Our target was an HD domain-containing protein from Mycobacteriales. The site lay on its N-terminal helix and neighbouring helices and loops, a surface mixing charged and hydrophobic side chains.

Here is the target sequence: METDVLRLEVDRRLAPWFSHLGGDRTAYTNHVLRVIRLCDLLGERAGLDFVPSDREEFCTAVAFHDLGVWSANTFDYLAPSEQLAVDWLREHAREDLIPLVTTMIDDHHKLRPAADPADPVELLRRADAIDVEMAVLGRFGVRRGDYRALVAEFPEAGFHLRLLQFGAKRLRTHPLSPLPMIKW

And here is the nanobody we started from: EVQLQASGGGFVQPGGSLRLSCAASGATLSTFTTGWFRQAPGKEREFVSAIYSGPSPIHYYADSVKGRFTISRDNSKNTVYLQMNSLRAEDTATYYCAWVAERRDNPPKVYWGQGTQVTVSS

Computed backbone of the complex, before any changes:
């Protein structure tokens, strides 16, 4: 999908929540756009006959995947994020996508492979991991140069610093459960 | 066949106003997300404003135009407007309207206007 159109599609999903995002709006929106583009790159390498950014399930799953952090003000954000995506899909008569989209969100922080490399669930898991790691580990065949091109188009705007801040706050308040979204 | 006709551009002095129009034939405006983009010479196209379709349509603006520009639509005329006030030299660009269908198909259908020139100079 052409970038200006993709931004409209992402913003349409996020706009009801812009007030909750507040000063983090640009950081989260750009994270979503980078993750979608990483899905495109990984899908191409997996030999997909479609482009993930063209698909409604990818725009929806990625737009909502972490939004629960802001909408519910919690680091236990998987379930709130899934509920926002479910509400969107019902409102737009796409209940047929609920099982796929909720699984994509629910599994995106699994430490082990969640599905086949060409499966939307695994594509989102890998793409988000690459963005969180800033492609430093070079995992899944994504080089630092390819990642830097995405950051040039969609700047971090403090996103990774905000992740550290949320993690530090969580550790202070829940020392026995610092990363509640991680799954084996 | 959806066709978009953008109009209302022109030459204006700093501090002046213009109203851009984007009229569609062959489609119903209320089912589209509609937006305005602009491109200055030698620059990449940038977002200006949009009305995001849905049960409660949302009006949104780029920070650079917020408070000066107002997007609106008239569903009876299938037309989206961009009221541009307090114009500055940096607003000089070709302005494009875009209409993105709400559809189940992937990708969604997108329509672009031809663009209308806005020139702000003393």
């Amino acid at each position: 999908m052409e970038t200006d159109v993709l931004r409209l599609e992402v913003d349409r999903r996020l706009a009801p929540w812009f007030s909750h995002l507040g000063g983090d709006r640009t950081a989260y929106t750009n994270h979503v756009l980078r993750v979608i583009r990483l899905c495109d790159l990984l899908g191409e390498r997996a030999g997909l006959d479609f482009v993930p950014s063209d698909r409604e399930e990818f725009c929806t799953a990625v737009a909502f995947h972490d939004l629960g952090v802001w909408s519910a003000n919690t680091f236990d954000y998987l379930a709130p994020s899934e509920q926002l995506a479910v509400d969107w899909l019902r409102e737009h008569a796409r209940e047929d996508l609920i099982p796929l989209v909720t699984t994509m969100i629910d599994d995106h922080h699994k430490l082990r492979p969640a599905a086949d490399p060409a499966d939307p669930v695994e594509l989102l898991r890998r793409a988000d991991a690459i963005d969180v790691e800033m492609a430093v580990l070079g995992r899944f065949g994504v080089r630092r140069g390819d990642y830097r091109a995405l950051v040039a188009e969609f700047p971090e705007a403090g996103f990774h610093l905000r992740l550290l801040q949320f993690g530090a706050k969580r550790l202070r308040t829940h020392p026995l459960s610092p990363l509640p979204m991680i799954k084996w | 066949e959806v066709q978009l006709q953008a109009s209302g551009g022109g030459f204006v002095q700093p501090g002046g106003s213009l109203r851009l129009s984007c009229a569609a034939s062959g489609a119903t405006l209320s089912t589209f997300t509609t937006g305005w983009f602009r491109q200055a010479p030698g620059k990449e196209r940038e977002f200006v404003s949009a009305i995001y379709s849905g049960p409660s349509p949302i009006h949104y603006y780029a920070d650079s135009v917020k408070g000066r520009f107002t997007i609106s639509r008239d569903n009876s005329k299938n037309t989206v407007y961009l009221q541009m006030n307090s114009l500055r030299a940096e607003d000089t660009a070709t302005y494009y309207c875009a209409w993105v269908a709400e559809r189940r198909d992937n990708p969604p259908k997108v329509y672009w206007g031809q663009g209308t020139q806005v020139t702000v100079s003393s």

Numbering runs sequentially along each chain, with no antibody scheme. Nothing was measured: all structures and binding effects were computational predictions. Each variant was built from, and compared with, the best design so far, which I'll call the reference. The changed residues were always the binder's, and their partners the target's.

We began in CDR3 with N106H and P108L. N106 had rested on the target's D54 and R55 and hydrogen-bonded to the E56 backbone, while P108 touched M1. Following these changes, the binder was predicted to bind far less tightly. No reliable pose emerged, and neither change could be singled out.

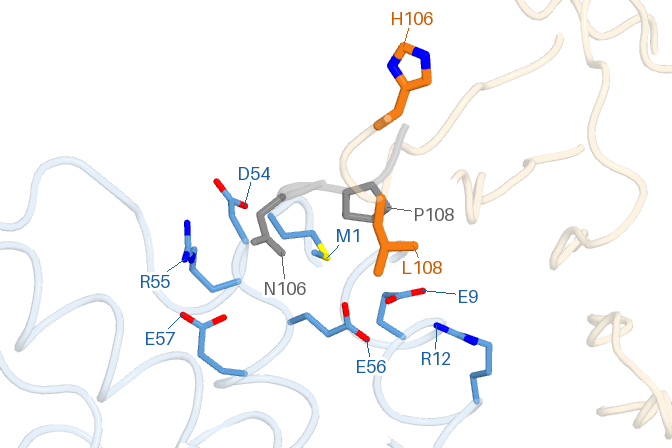
N106H and P108L are overlaid on the reference pose near target M1 and D54 to E57, with old side chains gray, new ones orange and target residues blue. The close-ups each come from a single predicted structure, whose polar contacts are dashed; only those that persist from model to model count as bonds in the text.

Next came P55R in CDR2, with V100Y and P107R in CDR3. The old residues had contacted the target's E91, V5 and D54, respectively. Under these changes, computed affinity fell sharply. The model could not place the binder with confidence; perhaps at least one larger side chain did not fit.

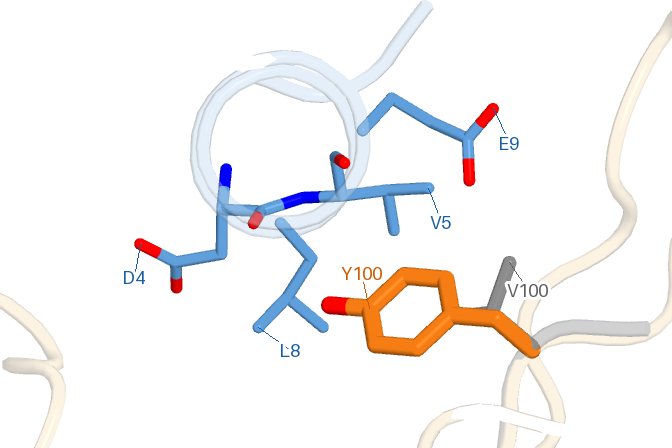
V100Y is overlaid on the reference pose beside target D4, V5, L8 and E9.

V110A shortened a CDR3 side chain that lay against the target's V5. With it, the modelled complex seemed more tightly bound, and this became the reference. Alanine still reached V5, while the binder's R104 lost a hydrogen bond to the target's A93 backbone. Those contacts did not explain the gain.

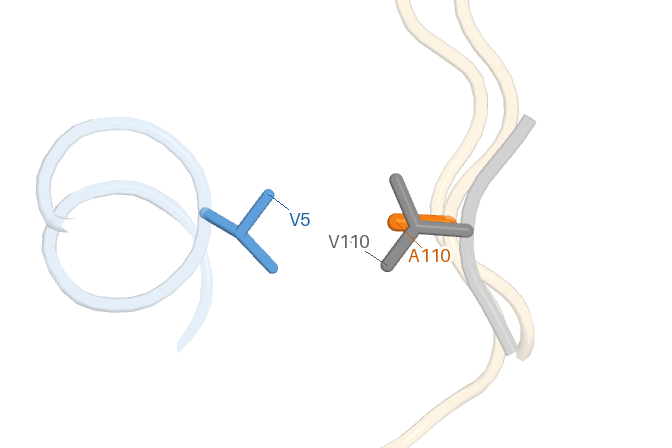
V110A is shown beside target V5.

P55H and P108V replaced two prolines, the first touching the target's E91 and the second now touching M1 and E9. If these changes went ahead, the reference was expected to remain by far the better binder. There was no dependable pose to inspect. Proline restrains the backbone, so altered loop shape was one possible cause.

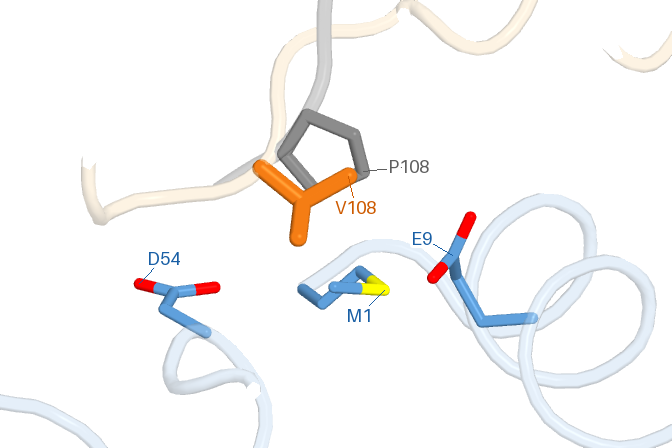
P108V is shown with target M1, E9 and D54.

Then we had Y52F, P107R and P108L. In CDR2, Y52 had covered the target's L8, D11, R12 and A15 and hydrogen-bonded to D11; P107 met D54, and P108 met M1 and E9. Together, the changes were predicted to favor complex formation, and all were carried forward.

The pose shifted. F52 kept the packing without the hydrogen bond, while L108 added contact with E56 and a backbone hydrogen bond to D54. The binder's V100 reached E9, and the backbones of its S53 and D105 bonded to H92 and R55. This broader fit may have outweighed placing R107 near the target's positive R55. Both CDR3 changes had appeared in earlier losing variants, so context evidently mattered.

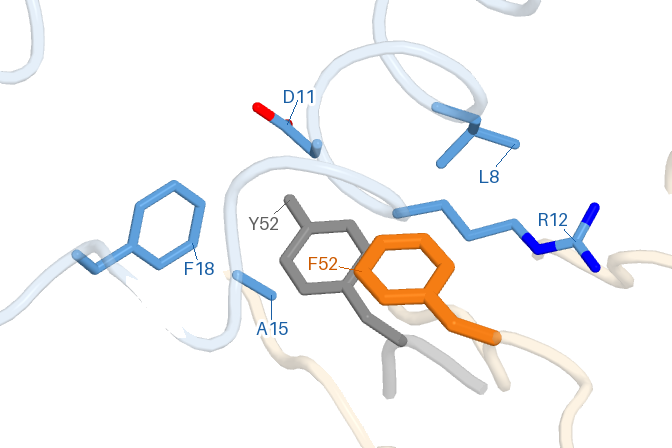
Y52F is shown among target L8, D11, R12, A15 and F18.

T33Y, in CDR1, replaced a threonine that touched the target's L8 and hydrogen-bonded to E9. According to the prediction, it made the binder much worse at holding the target. The binder took a different pose, with tyrosine against I98 and P99 and bonded to the E95 backbone. The ring was probably too bulky for the threonine's place.

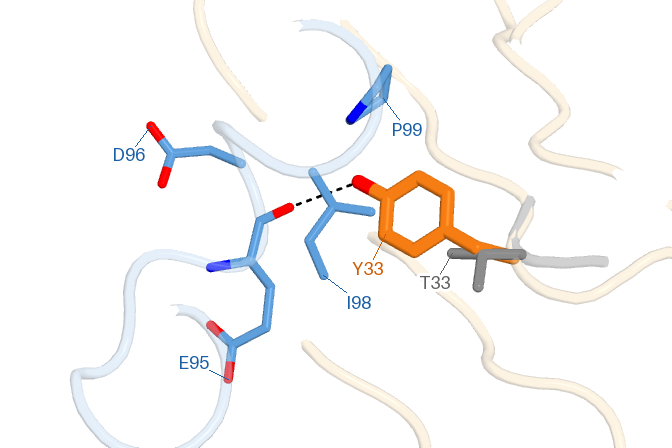
T33Y is shown near target E95, D96, I98 and P99, with the old binder laid onto the new pose.

S53N changed a CDR2 residue whose backbone hydrogen-bonded to the target's H92. Following this change, the binder was expected to bind about as tightly as the reference, which we kept. The backbone now bonded to R12, plausibly an even trade.

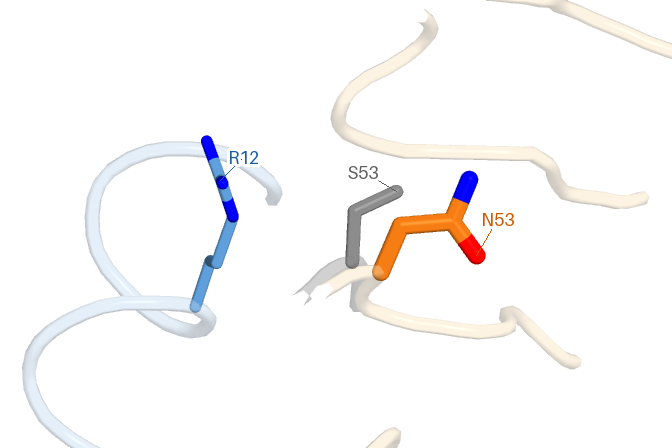
S53N is shown beside target R12.

R103L and D105N removed two charges from CDR3. R103 had no consistent partner, and D105 bonded through its backbone to the target's R55. Under these changes, predicted affinity went up, giving us a new reference. L103 only grazed E56, and N105 kept the backbone bond, so the contacts offered little explanation and neither change could claim the credit.

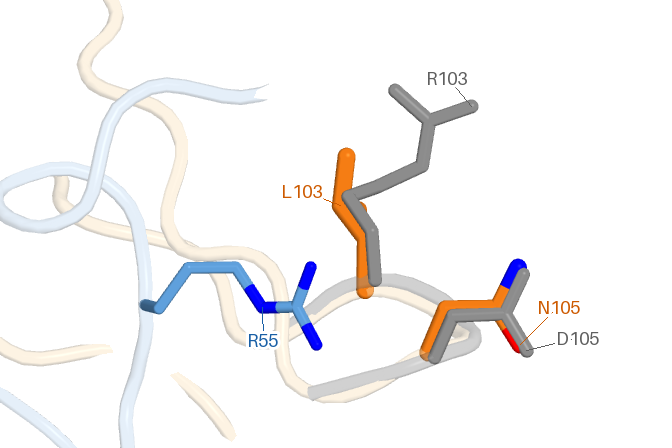
R103L and D105N are shown with target R55.

We turned to S53K, A101G and E102D. By now S53 hydrogen-bonded to both R12 and H92 of the target. A101 had no regular partner, and E102 formed a salt bridge with R12 while sitting near the like-charged E56. With these changes, the modelled complex seemed far more loosely bound.

K53 only brushed R12, and G101 remained out of contact. D102 paired with R94 instead, still close to E56. The binder's A50 gained contact with L8, and its Y60 took over from F52 at D11. Losing the polar bonds to R12 may have been the main cost.

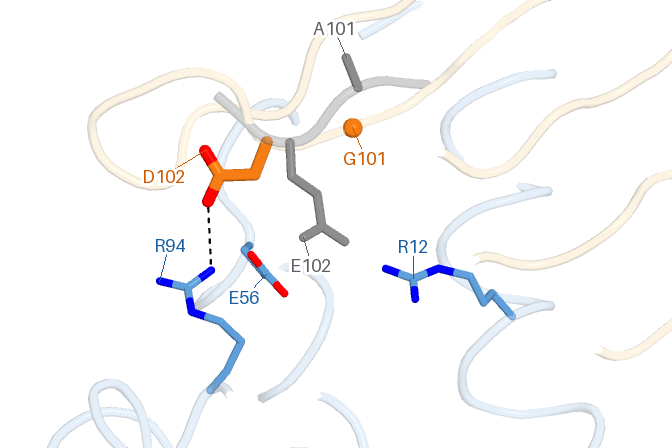
E102D and A101G are shown with target R12, E56 and R94.

The next variant combined G35S in CDR1 with L103N and N106V. G35 and L103 had lightly touched the target's L8 and E56, respectively. N106 lay against E56, shared a backbone bond with it and hydrogen-bonded to R94. Had these changes gone ahead, the reference would have been much the better binder, by prediction.

S35 still skimmed L8, N103 had no lasting contact, and V106 kept only the backbone bond. The binder also lost backbone bonds from S53 to R12 and from N105 to R55. A thinner hydrogen-bond network was a plausible cause.

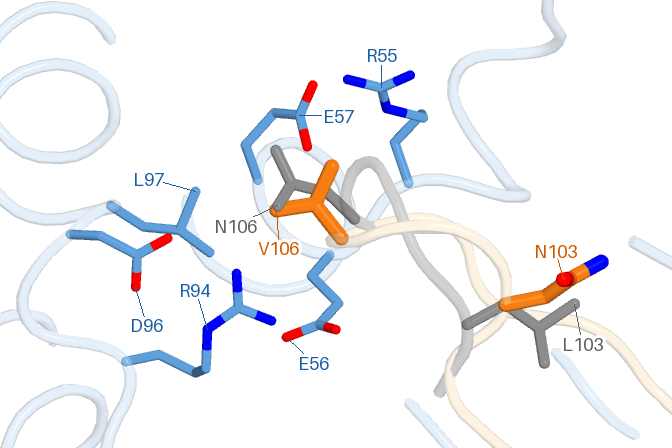
N106V and L103N are shown with target R55, E56, E57, R94, D96 and L97.

F52H exchanged the ring covering the target's L8, D11, R12 and A15. It was predicted to disfavor complex formation. Histidine retained only R12, although the binder's T33 gained a hydrogen bond to E9. A smaller, more polar ring probably covered this stretch of helix poorly.

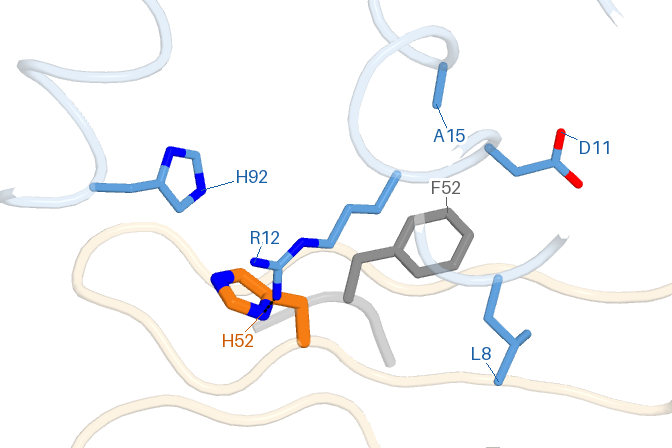
F52H is shown with target L8, D11, R12, A15 and H92.

G35R and L103I revisited the binder's light contacts with the target's L8 and E56. According to the prediction, they left it far worse at holding the target. No convincing pose was found. A long, charged arginine beside hydrophobic L8 was a suspect, though it was not tested alone.

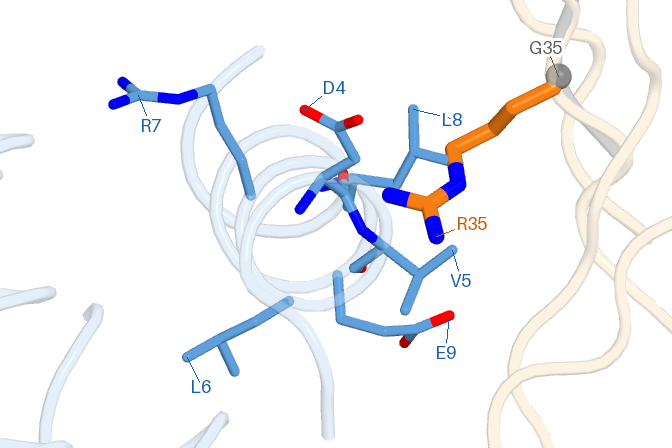
G35R is overlaid on the reference pose beside target D4 to E9.

F52V and V100G trimmed two side chains facing the target's first helix: F52 over L8, D11, R12 and A15, and V100 over V5 and E9. Following these changes, the binder was expected to bind much less tightly. Its placement became uncertain, perhaps because too much hydrophobic surface had gone.

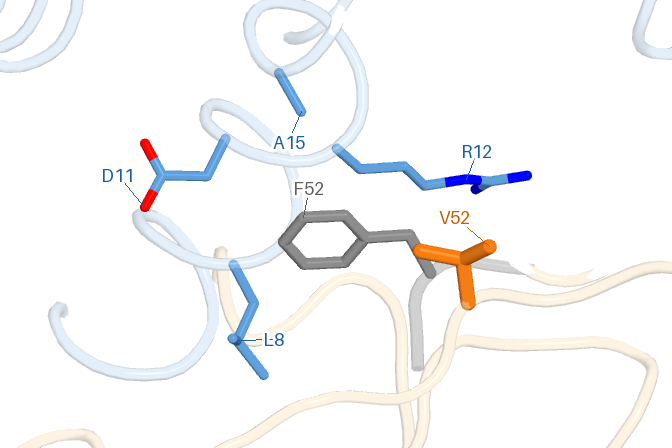
F52V is overlaid on the reference pose near target L8, D11, R12 and A15.

Then came F52W, N106A and K109R. F52 had its patch from the target's L8 to A15, N106 engaged E56 and R94, and K109 had no persistent contact. Under these changes, computed affinity went down.

Tryptophan missed L8. Alanine kept the E56 backbone bond and reached L97, but lost R94, while R109 found no partner. The binder's I58 left P16, and its T33 bonded to E9. Losing L8 or R94 could have accounted for the decline.

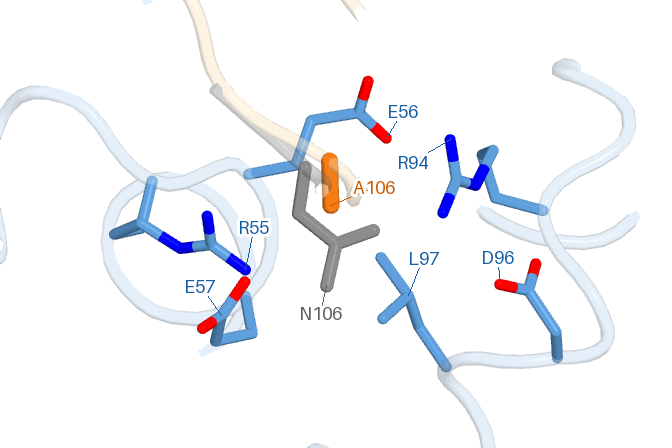
N106A is shown with target R55, E56, E57, R94, D96 and L97.

G35K replaced only the glycine at the edge of the target's L8. With it, the modelled complex seemed much more loosely bound. It gave no trustworthy pose. As with arginine, there was probably no room here for a long, charged side chain.

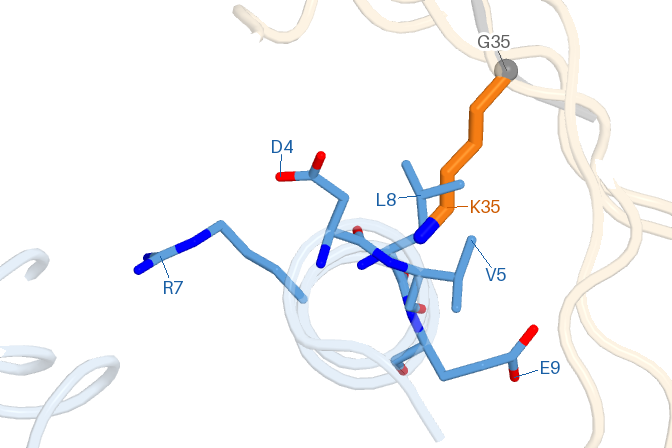
G35K is overlaid on the reference pose near target D4, V5, R7, L8 and E9.

I58V and A98L altered a CDR2 residue resting on the target's P16 and a CDR3 residue with no stable contact. If they went ahead, the reference was predicted to be roughly matched, so it stayed.

V58 let go of P16, and L98 took over V5 from the binder's V100. The binder's F32, T33 and A50 gained contacts with R12, E9 and L8, while F52 lost A15 and S53 lost its backbone bond to R12. Gains and losses apparently balanced.

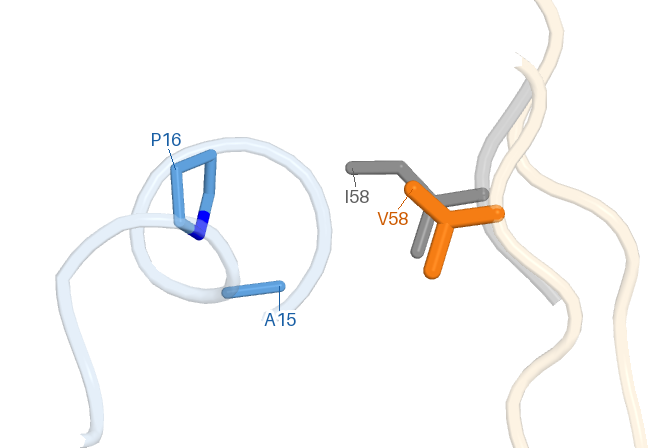
I58V is shown beside target A15 and P16.

S56N, I58L and V100Y came together. S56 had just reached the target's E91, I58 met P16, and V100 sat on V5 and E9. The combination was predicted to strongly disfavor complex formation. No pose could be assigned confidently. Tyrosine at 100 had now accompanied this result twice, suggesting crowding, although it was never isolated.

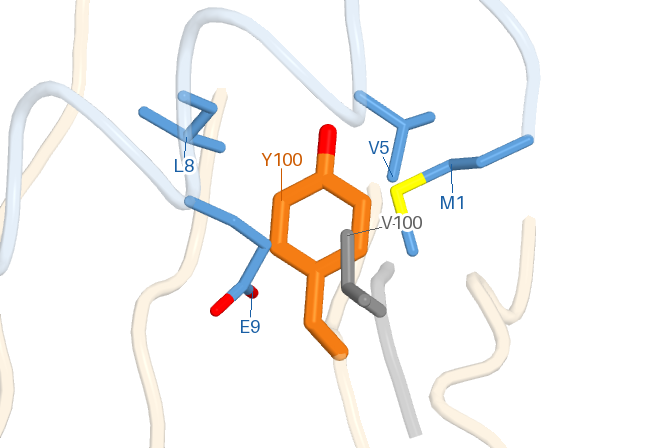
V100Y is shown with target M1, V5, L8 and E9.

So the best design carried Y52F, R103L, D105N, P107R, P108L and V110A. It was predicted to bind far better than the start, with a confidently modelled interface.

Here is its sequence: EVQLQASGGGFVQPGGSLRLSCAASGATLSTFTTGWFRQAPGKEREFVSAIFSGPSPIHYYADSVKGRFTISRDNSKNTVYLQMNSLRAEDTATYYCAWVAELRNNRLKAYWGQGTQVTVSS

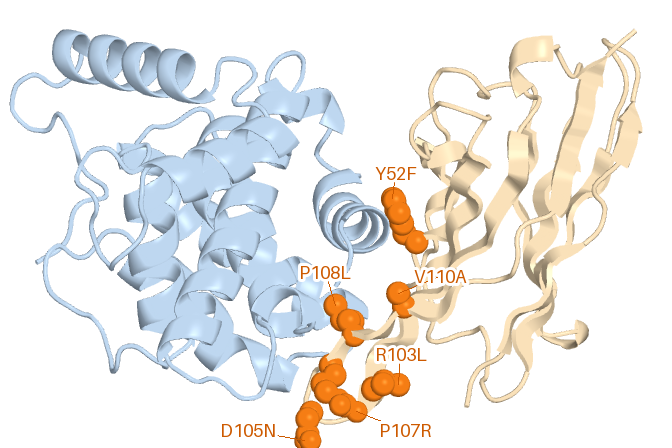
The whole final complex is shown with the target pale blue, the binder pale orange and side chains differing from the start as orange spheres.

What did this target want from a binder? The predictions favored hydrophobic cover along its first helix: the binder's F37, F47 and F52 around L8, with compact V100 and A110 on V5. Polar partners flanked that patch, with the binder's R45 pairing with E2 and D4, its S53 and E102 holding R12, and its Y60 bonding to R25. In CDR3, they favored backbone bonds to the target's D54, R55 and E56, with leucine packing at 108 and asparagine at 106 reaching R94.

They argued against a bulky ring at binder position 33, a long, charged side chain at 35 and histidine at 52. More tentatively, because these changes only came in combinations, they discouraged replacing P55, V100 or N106.